# Tuning a minibinder against a bacterial thioesterase domain-containing protein

Target sequence: MPEFKFSIPMKVRIDDLNYGNHVGYQIYLVYFQQARIAYLAQFGFSEMNINGYGMIISEANCRYKQELFFGDDIIIECRVSELKSKLFIMDYRIMKAAKICALGFTANMCFDYSKKRAVSLPHDFIRLIQEFEGIENK

Starting binder, 77 residues: SMSLQELYEKFLEAAYTDPQKMAEYKAQLKQYLEENGEENAKKVEEQFKDMSVAELKAEVQAGNEDAIEYFLRKYLN

Predicted structure:
């Protein structure tokens, strides 16, 4: 399992809260997406443009460890833990100081929106991720 | 004119908000790398080639422009 080499900082905003005055459970997935967008951008990719293809999410998972509150300073870590022919798994970890607040993953596929189908991961995408994460595809 | 650090930061921000600006900044980053040429590429390679990815990212996040250049030459598609 590769270490987390990529993260973004953020501050919890008032709009992130639900009526119970803590971050809504679905907002954790938005935090994962913010980290994913920045992760892809460091290689020149976006969710809408990975060598001309977009992406879709086939599965999302979040395990909640601690509540988050307005004004909390958090770090959102992400990595690619698996590369398959059409699928890449990203893991996420949300930290508040030294405490783990959430763990999760997304199963992501490259997608051809014009033909409405999943496509093989582009070779340049695989090569850059393998080099950055120090992993082999399977 | 923007420094490499400023251009890279604007590029990363555009990834959230403006695909056209993201593409424009990416092209400007690639132009910067071409104009700084082979000698500078050799300099930053010698400086960072043995650094772990985690150490390199820390230098990039601190705004070290040579580290940003090395990272972009290696990882920007």

The site on the target combines a helical stretch from Gln34 to Phe43, the following loop, residues near the N-terminus, and a C-terminal helix bearing Leu128, Glu131 and Phe132. All structures and binding outcomes here come from computation, not experiment. Each variant mutates the running best binder and is compared with it.

## p.Tyr75Val

Problem: Can p.Tyr75Val be regarded as beneficial for engaging the target?

Solution: No, it is predicted to be highly detrimental. Tyr75, in binder helix 5, lies against target Phe43, Glu131 and Phe132. With valine, no reliable complex emerges, probably because so short a side chain cannot span this aromatic patch.

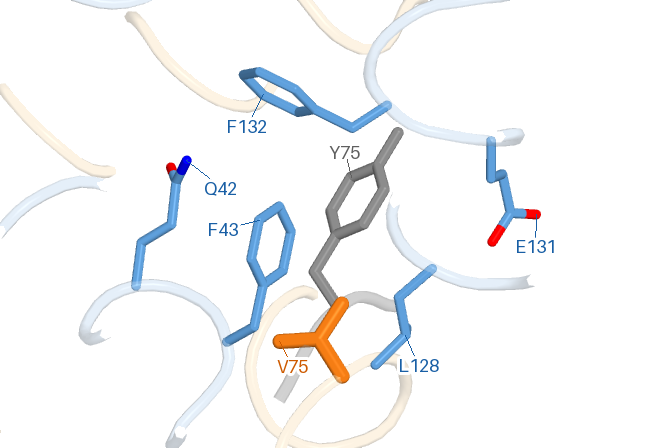
p.Tyr75Val near target Phe43, Glu131 and Phe132, with the old side chain gray, the new one orange and target residues blue. In every panel, a dashed line is a polar contact in that particular model; only those that persist from model to model count as bonds in the text.

## p.Lys57Tyr

Problem: Consider p.Lys57Tyr. Does it raise, lower or preserve binding?

Solution: It lowers predicted binding. Lys57, in helix 4, hydrogen-bonds to target Gln42 and touches Phe132. Tyrosine keeps Phe132 and reaches target Lys5 and Phe6, but abandons Gln42, and packing shifts around the binder's C-terminus. A rigid ring may fit here less well than a flexible chain.

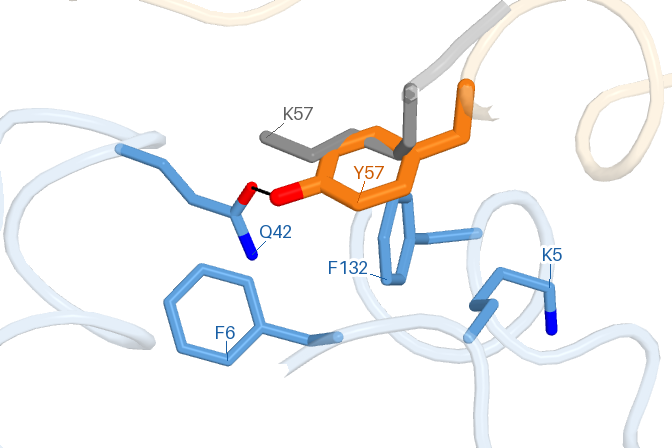
p.Lys57Tyr with target Lys5, Phe6, Gln42 and Phe132.

## p.Asn77Ser

Problem: How would you describe the impact of p.Asn77Ser on binding?

Solution: Negligible, by prediction. The binder's last residue retains its backbone hydrogen bond to target Phe43 and its contact with Phe45. Serine loses target Leu128 and hydrogen-bonds to Asp124 instead of Asn51, apparently an even trade. The starting design remains the running best.

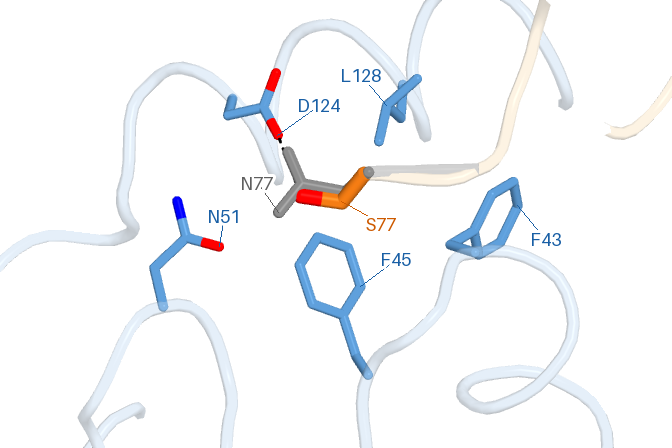
p.Asn77Ser with target Phe43, Phe45, Asn51 and Asp124.

## p.Ala54Lys

Problem: Can p.Ala54Lys be regarded as beneficial for engaging the target?

Solution: Yes, it is predicted to be beneficial. Ala54, in helix 4, only grazes target Glu3, whereas the long, positively charged lysine forms a salt bridge with it, the likely source of the gain. Binder Lys57 also picks up target Phe6. This variant becomes the running best.

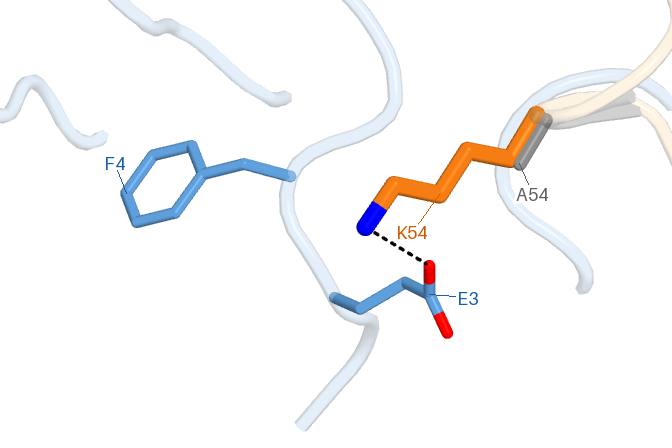
p.Ala54Lys with target Glu3 and Phe4.

## p.Tyr16Phe, p.Val53Pro and p.Lys57Met

Problem: Consider these mutations together. Do they raise, lower or preserve binding?

Solution: They raise predicted binding, and all three carry forward. In helix 1, Phe16 gives up tyrosine's hydrogen bond to the backbone of target Gln34, but still packs against Gln34 and Ile37 and adds Ala38. In helix 4, Pro53 retains valine's contacts with target Lys5 and Phe132. Met57 packs against target Gln42 instead of hydrogen-bonding to it, and its uncharged chain plausibly suits the neighboring Phe6 and Phe132. Binder Tyr8 now hydrogen-bonds to that glutamine. This variant cannot show which mutation earns the credit.

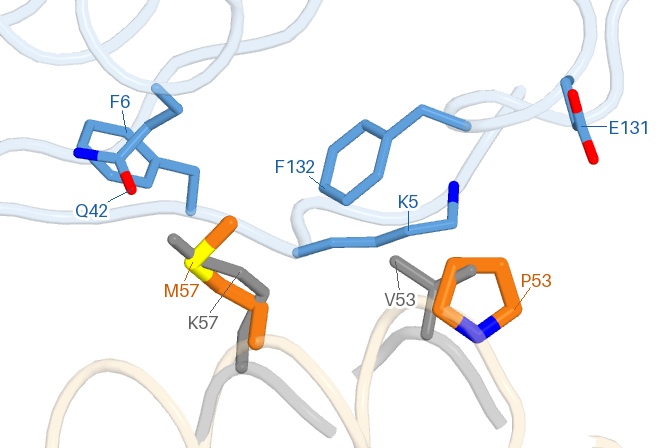
p.Lys57Met and p.Val53Pro with target Lys5, Phe6, Gln42 and Phe132.

## p.Met22Phe, p.Ala23Glu, p.Tyr25Thr and p.Leu72Asn

Problem: How would you describe their combined impact on binding?

Solution: Positive, by prediction, and all four join the running best. In helix 2, Phe22 keeps methionine's contacts with target Ala41 and Ser46 and extends over Gly44 and Phe45. Glu23 hydrogen-bonds to target Asn49, where alanine has no lasting contact. Position 25 stays clear of the target, and Asn72, in helix 5, merely brushes target Gln42. Broader coverage of the target loop may explain the gain, though no mutation is isolated.

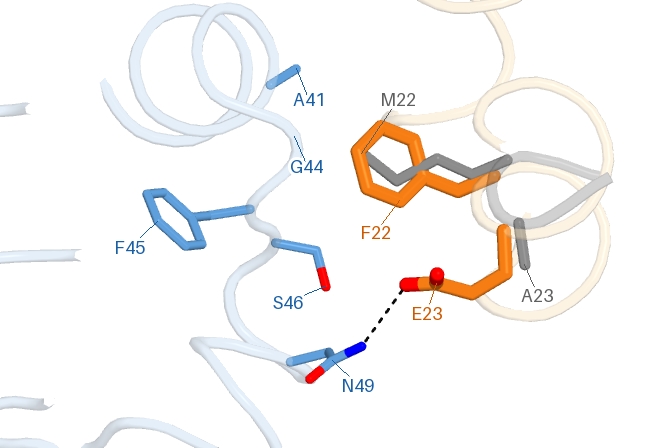
p.Met22Phe and p.Ala23Glu with target Ala41, Gly44, Phe45, Ser46 and Asn49.

## p.Phe16Ala

Problem: Can p.Phe16Ala be regarded as beneficial for engaging the target?

Solution: No, it is predicted to be severely detrimental, leaving no dependable binding mode. Phe16 covers target Gln34, Ile37 and Ala38, and a lone methyl group presumably cannot replace that hydrophobic surface.

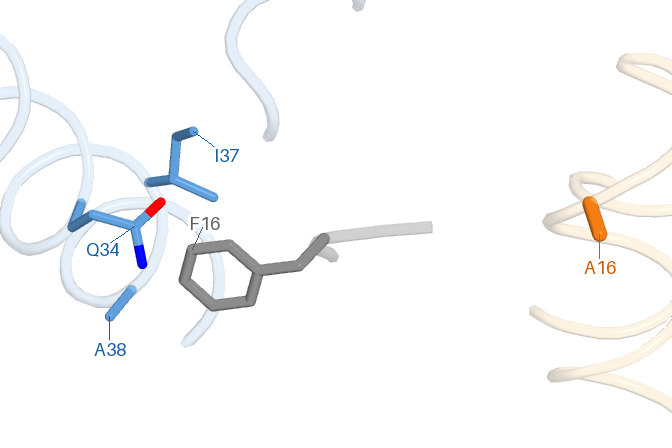
p.Phe16Ala, overlaid on the earlier design's pose, with target Gln34, Ile37 and Ala38.

## p.Asn77Gln

Problem: Consider p.Asn77Gln. Does it raise, lower or preserve binding?

Solution: It roughly preserves predicted binding and is not adopted. Glutamine loses the hydrogen bond to target Asn51 but keeps the backbone bond to Phe43 and the packing against Phe45 and Leu128. Together with the serine result, this suggests the Asn51 bond is dispensable.

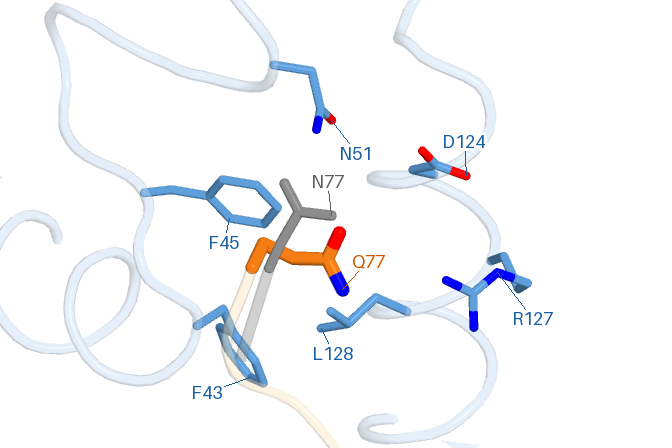
p.Asn77Gln with target Phe43, Phe45, Asn51 and Leu128.

## p.Pro19Tyr, p.Lys54Asn, p.Met57Trp and p.Leu76Arg

Problem: How would you describe their combined impact on binding?

Solution: Strongly negative, by prediction, with no credible complex. Asn54 cannot form a salt bridge with target Glu3, and tryptophan may crowd methionine's place among target Phe6, Gln42 and Phe132. Arg76 puts a charge in the binder's tail, while Pro19, in helix 2, has no stable target contact to lose. The blame cannot be apportioned.

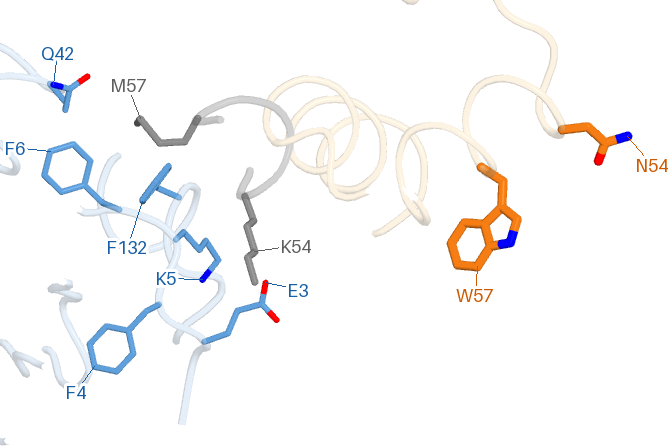
p.Met57Trp and p.Lys54Asn, overlaid on the earlier design's pose, with target Glu3, Phe6, Gln42 and Phe132.

## p.Leu76Thr

Problem: Can p.Leu76Thr be regarded as beneficial for engaging the target?

Solution: No, it is predicted to be highly detrimental, and the binder finds no convincing placement. Leu76 only skims target Gln42, Phe43 and Gly44, so its contacts do not explain the loss. Perhaps leucine helps position the binder's C-terminus in a way the smaller, polar threonine cannot.

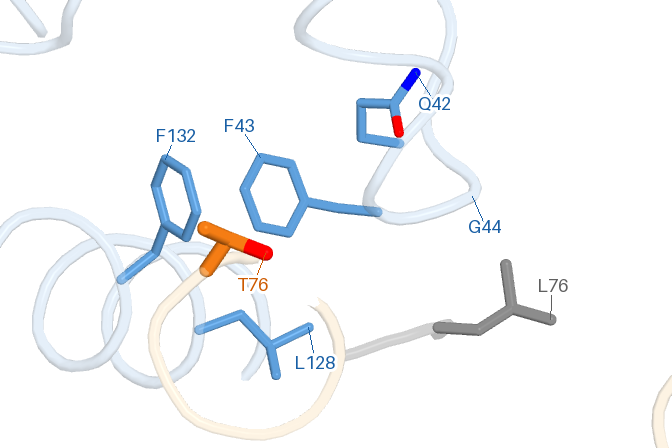
p.Leu76Thr, overlaid on the earlier design's pose, with target Gln42, Phe43 and Gly44.

## p.Tyr8Phe, p.Phe11Asn, p.Phe22Val and p.Tyr75Glu

Problem: Consider these mutations together. Do they raise, lower or preserve binding?

Solution: They sharply lower predicted binding, and no trustworthy complex results. In helix 1, Phe8 lacks the hydroxyl that bonds to target Gln42, and polar Asn11 replaces a ring resting on target Ala41. Val22 offers the target loop less surface, and Glu75 could repel target Glu131. The earlier valine result makes position 75 a suspect, but any of the four may contribute.

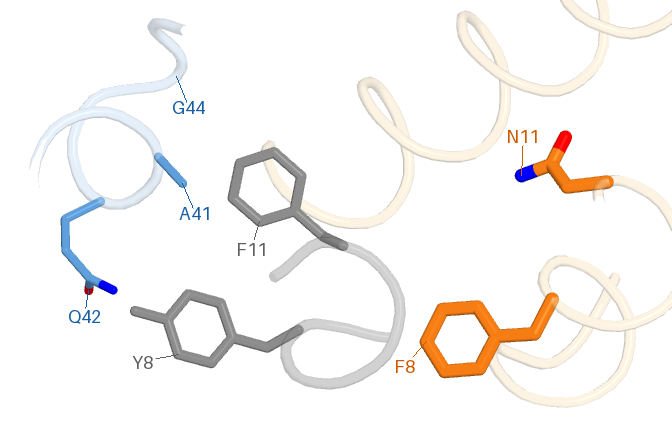
p.Tyr8Phe and p.Phe11Asn, overlaid on the earlier design's pose, with target Ala41, Gln42 and Gly44.

## p.Leu76Val

Problem: How would you describe the impact of p.Leu76Val on binding?

Solution: Negative, by prediction, though less so than threonine. Valine packs against target Phe43, which leucine only skims, so contacts again fail to explain the result. Since valine and threonine are similarly shaped, both nonpolar character and leucine's longer shape seem to matter.

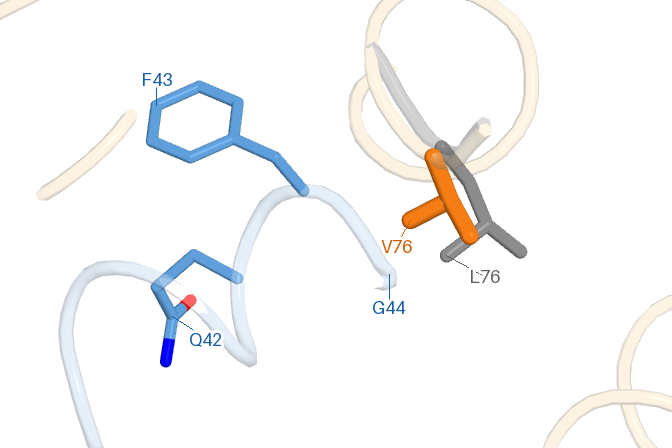
p.Leu76Val with target Gln42, Phe43 and Gly44.

## p.Phe11Val, p.Phe16Val, p.Lys54Asn and p.Gln61Ile

Problem: Can this combination be regarded as beneficial for engaging the target?

Solution: No, it is predicted to be very detrimental, with no well-defined complex. The valines replace rings covering target Gln34, Ile37, Ala38 and Ala41, and Asn54 removes the charge facing target Glu3. Gln61, in helix 4, touches target Phe6 and hydrogen-bonds to the backbone of Ser7, a bond isoleucine's side chain cannot make. Any of these losses could be responsible.

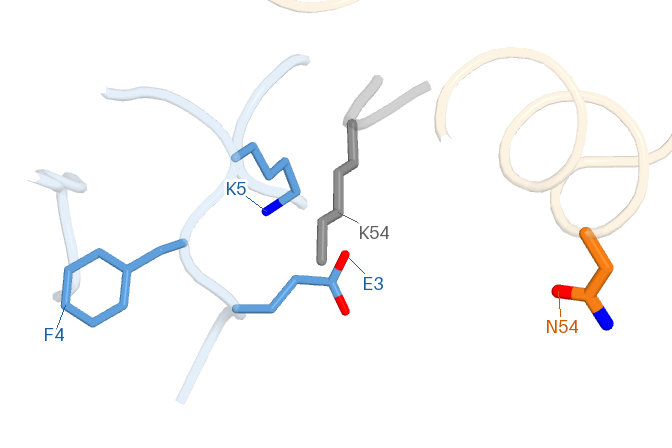
p.Lys54Asn, overlaid on the earlier design's pose, with target Glu3, Phe4 and Lys5.

## p.Phe16Tyr

Problem: Consider p.Phe16Tyr. Does it raise, lower or preserve binding?

Solution: It greatly lowers predicted binding, leaving no reliable placement. The added hydroxyl may fit poorly where Phe16 meets target Gln34, Ile37 and Ala38. Yet the starting design accommodates this very tyrosine, so the penalty seems to depend on the mutations adopted since, and the contacts do not reveal why.

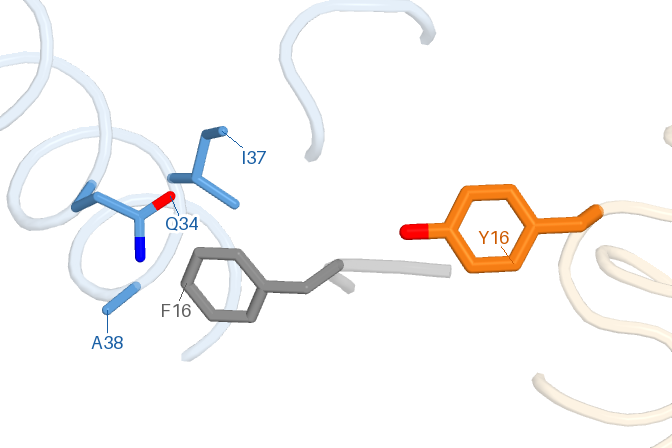
p.Phe16Tyr, overlaid on the earlier design's pose, with target Gln34, Ile37 and Ala38.

## p.Phe71Leu

Problem: How would you describe the impact of p.Phe71Leu on binding?

Solution: Negative, by prediction. Phe71, in helix 5, rests against target Gln42 and Phe132, while leucine only grazes Gln42. Binder Tyr8 and Met57 also lose target Gln42, and binder Leu12 loses target Ala41, suggesting that the ring supports neighboring contacts.

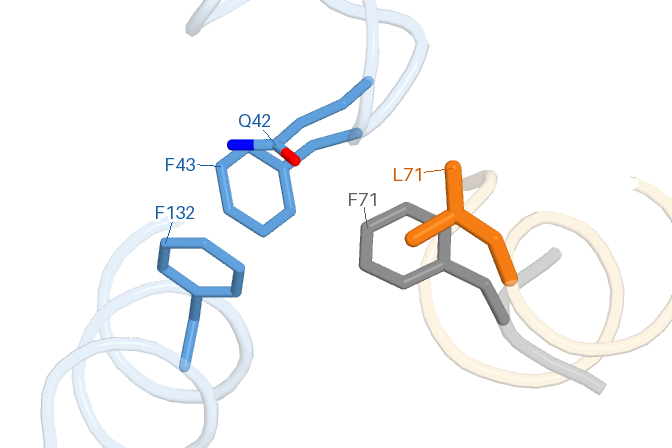
p.Phe71Leu with target Gln42, Phe43 and Phe132.

## p.Lys54Ile

Problem: Can p.Lys54Ile be regarded as beneficial for engaging the target?

Solution: No, it is predicted to be strongly detrimental. Isoleucine still touches target Glu3 and Lys5, but the salt bridge disappears. Binder Pro53, Met57 and Gln61 lose target Phe132, Gln42 and Phe6, respectively. As with the gain over alanine, this suggests that the charge pair helps seat helix 4.

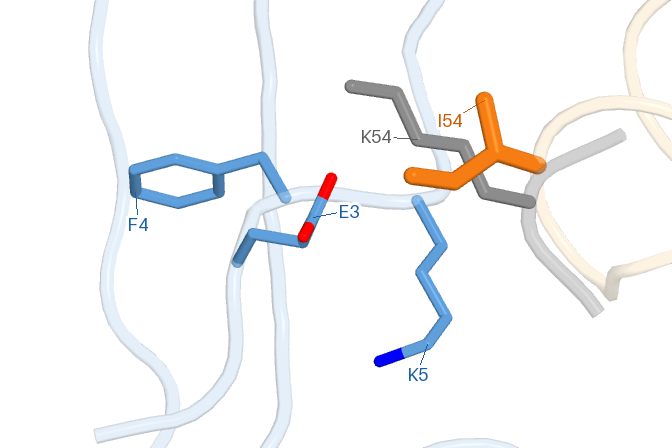
p.Lys54Ile with target Glu3, Phe4 and Lys5.

## The overall best design

The best design carries p.Tyr16Phe, p.Met22Phe, p.Ala23Glu, p.Tyr25Thr, p.Val53Pro, p.Ala54Lys, p.Lys57Met and p.Leu72Asn. Its predicted binding is far better than the start's, and its interface is modelled with confidence.

Final sequence: SMSLQELYEKFLEAAFTDPQKFEETKAQLKQYLEENGEENAKKVEEQFKDMSPKELMAEVQAGNEDAIEYFNRKYLN

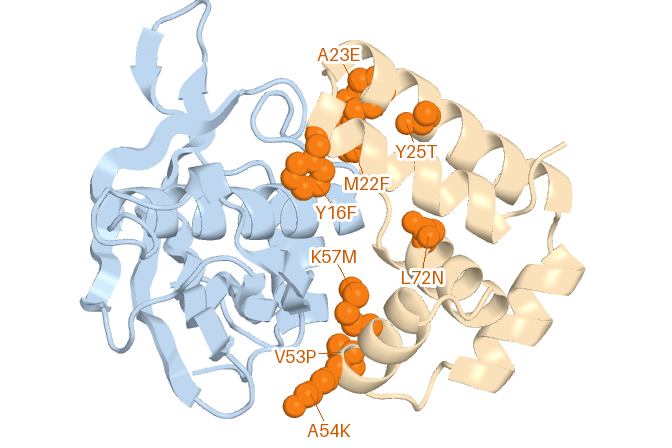
The final complex, with the target pale blue, the binder pale orange and side chains that differ from the start as orange spheres.

## What this target wants from a binder

The predictions favor aromatic rings at the binder's main packing positions: Phe16 against target Gln34, Ile37 and Ala38, and Phe71 and Tyr75 around target Gln42, Phe43 and Phe132. They also favor a positive charge at position 54, facing target Glu3, and leucine at 76 despite its faint contacts.

Support is less direct for binder residues changed only in groups: Met57 and Pro53 beside target Phe132, Phe11 on target Ala41, Phe22 over the target loop, and the hydrogen bonds from Tyr8, Glu23 and Gln61. Position 77 accepts asparagine, serine or glutamine, each keeping the backbone bond to target Phe43.

The predictions argue against shrinking the packing rings, restoring tyrosine at 16 in the final design, placing a bulky aromatic at 57, removing the charge at 54, or putting a short, branched side chain at 76.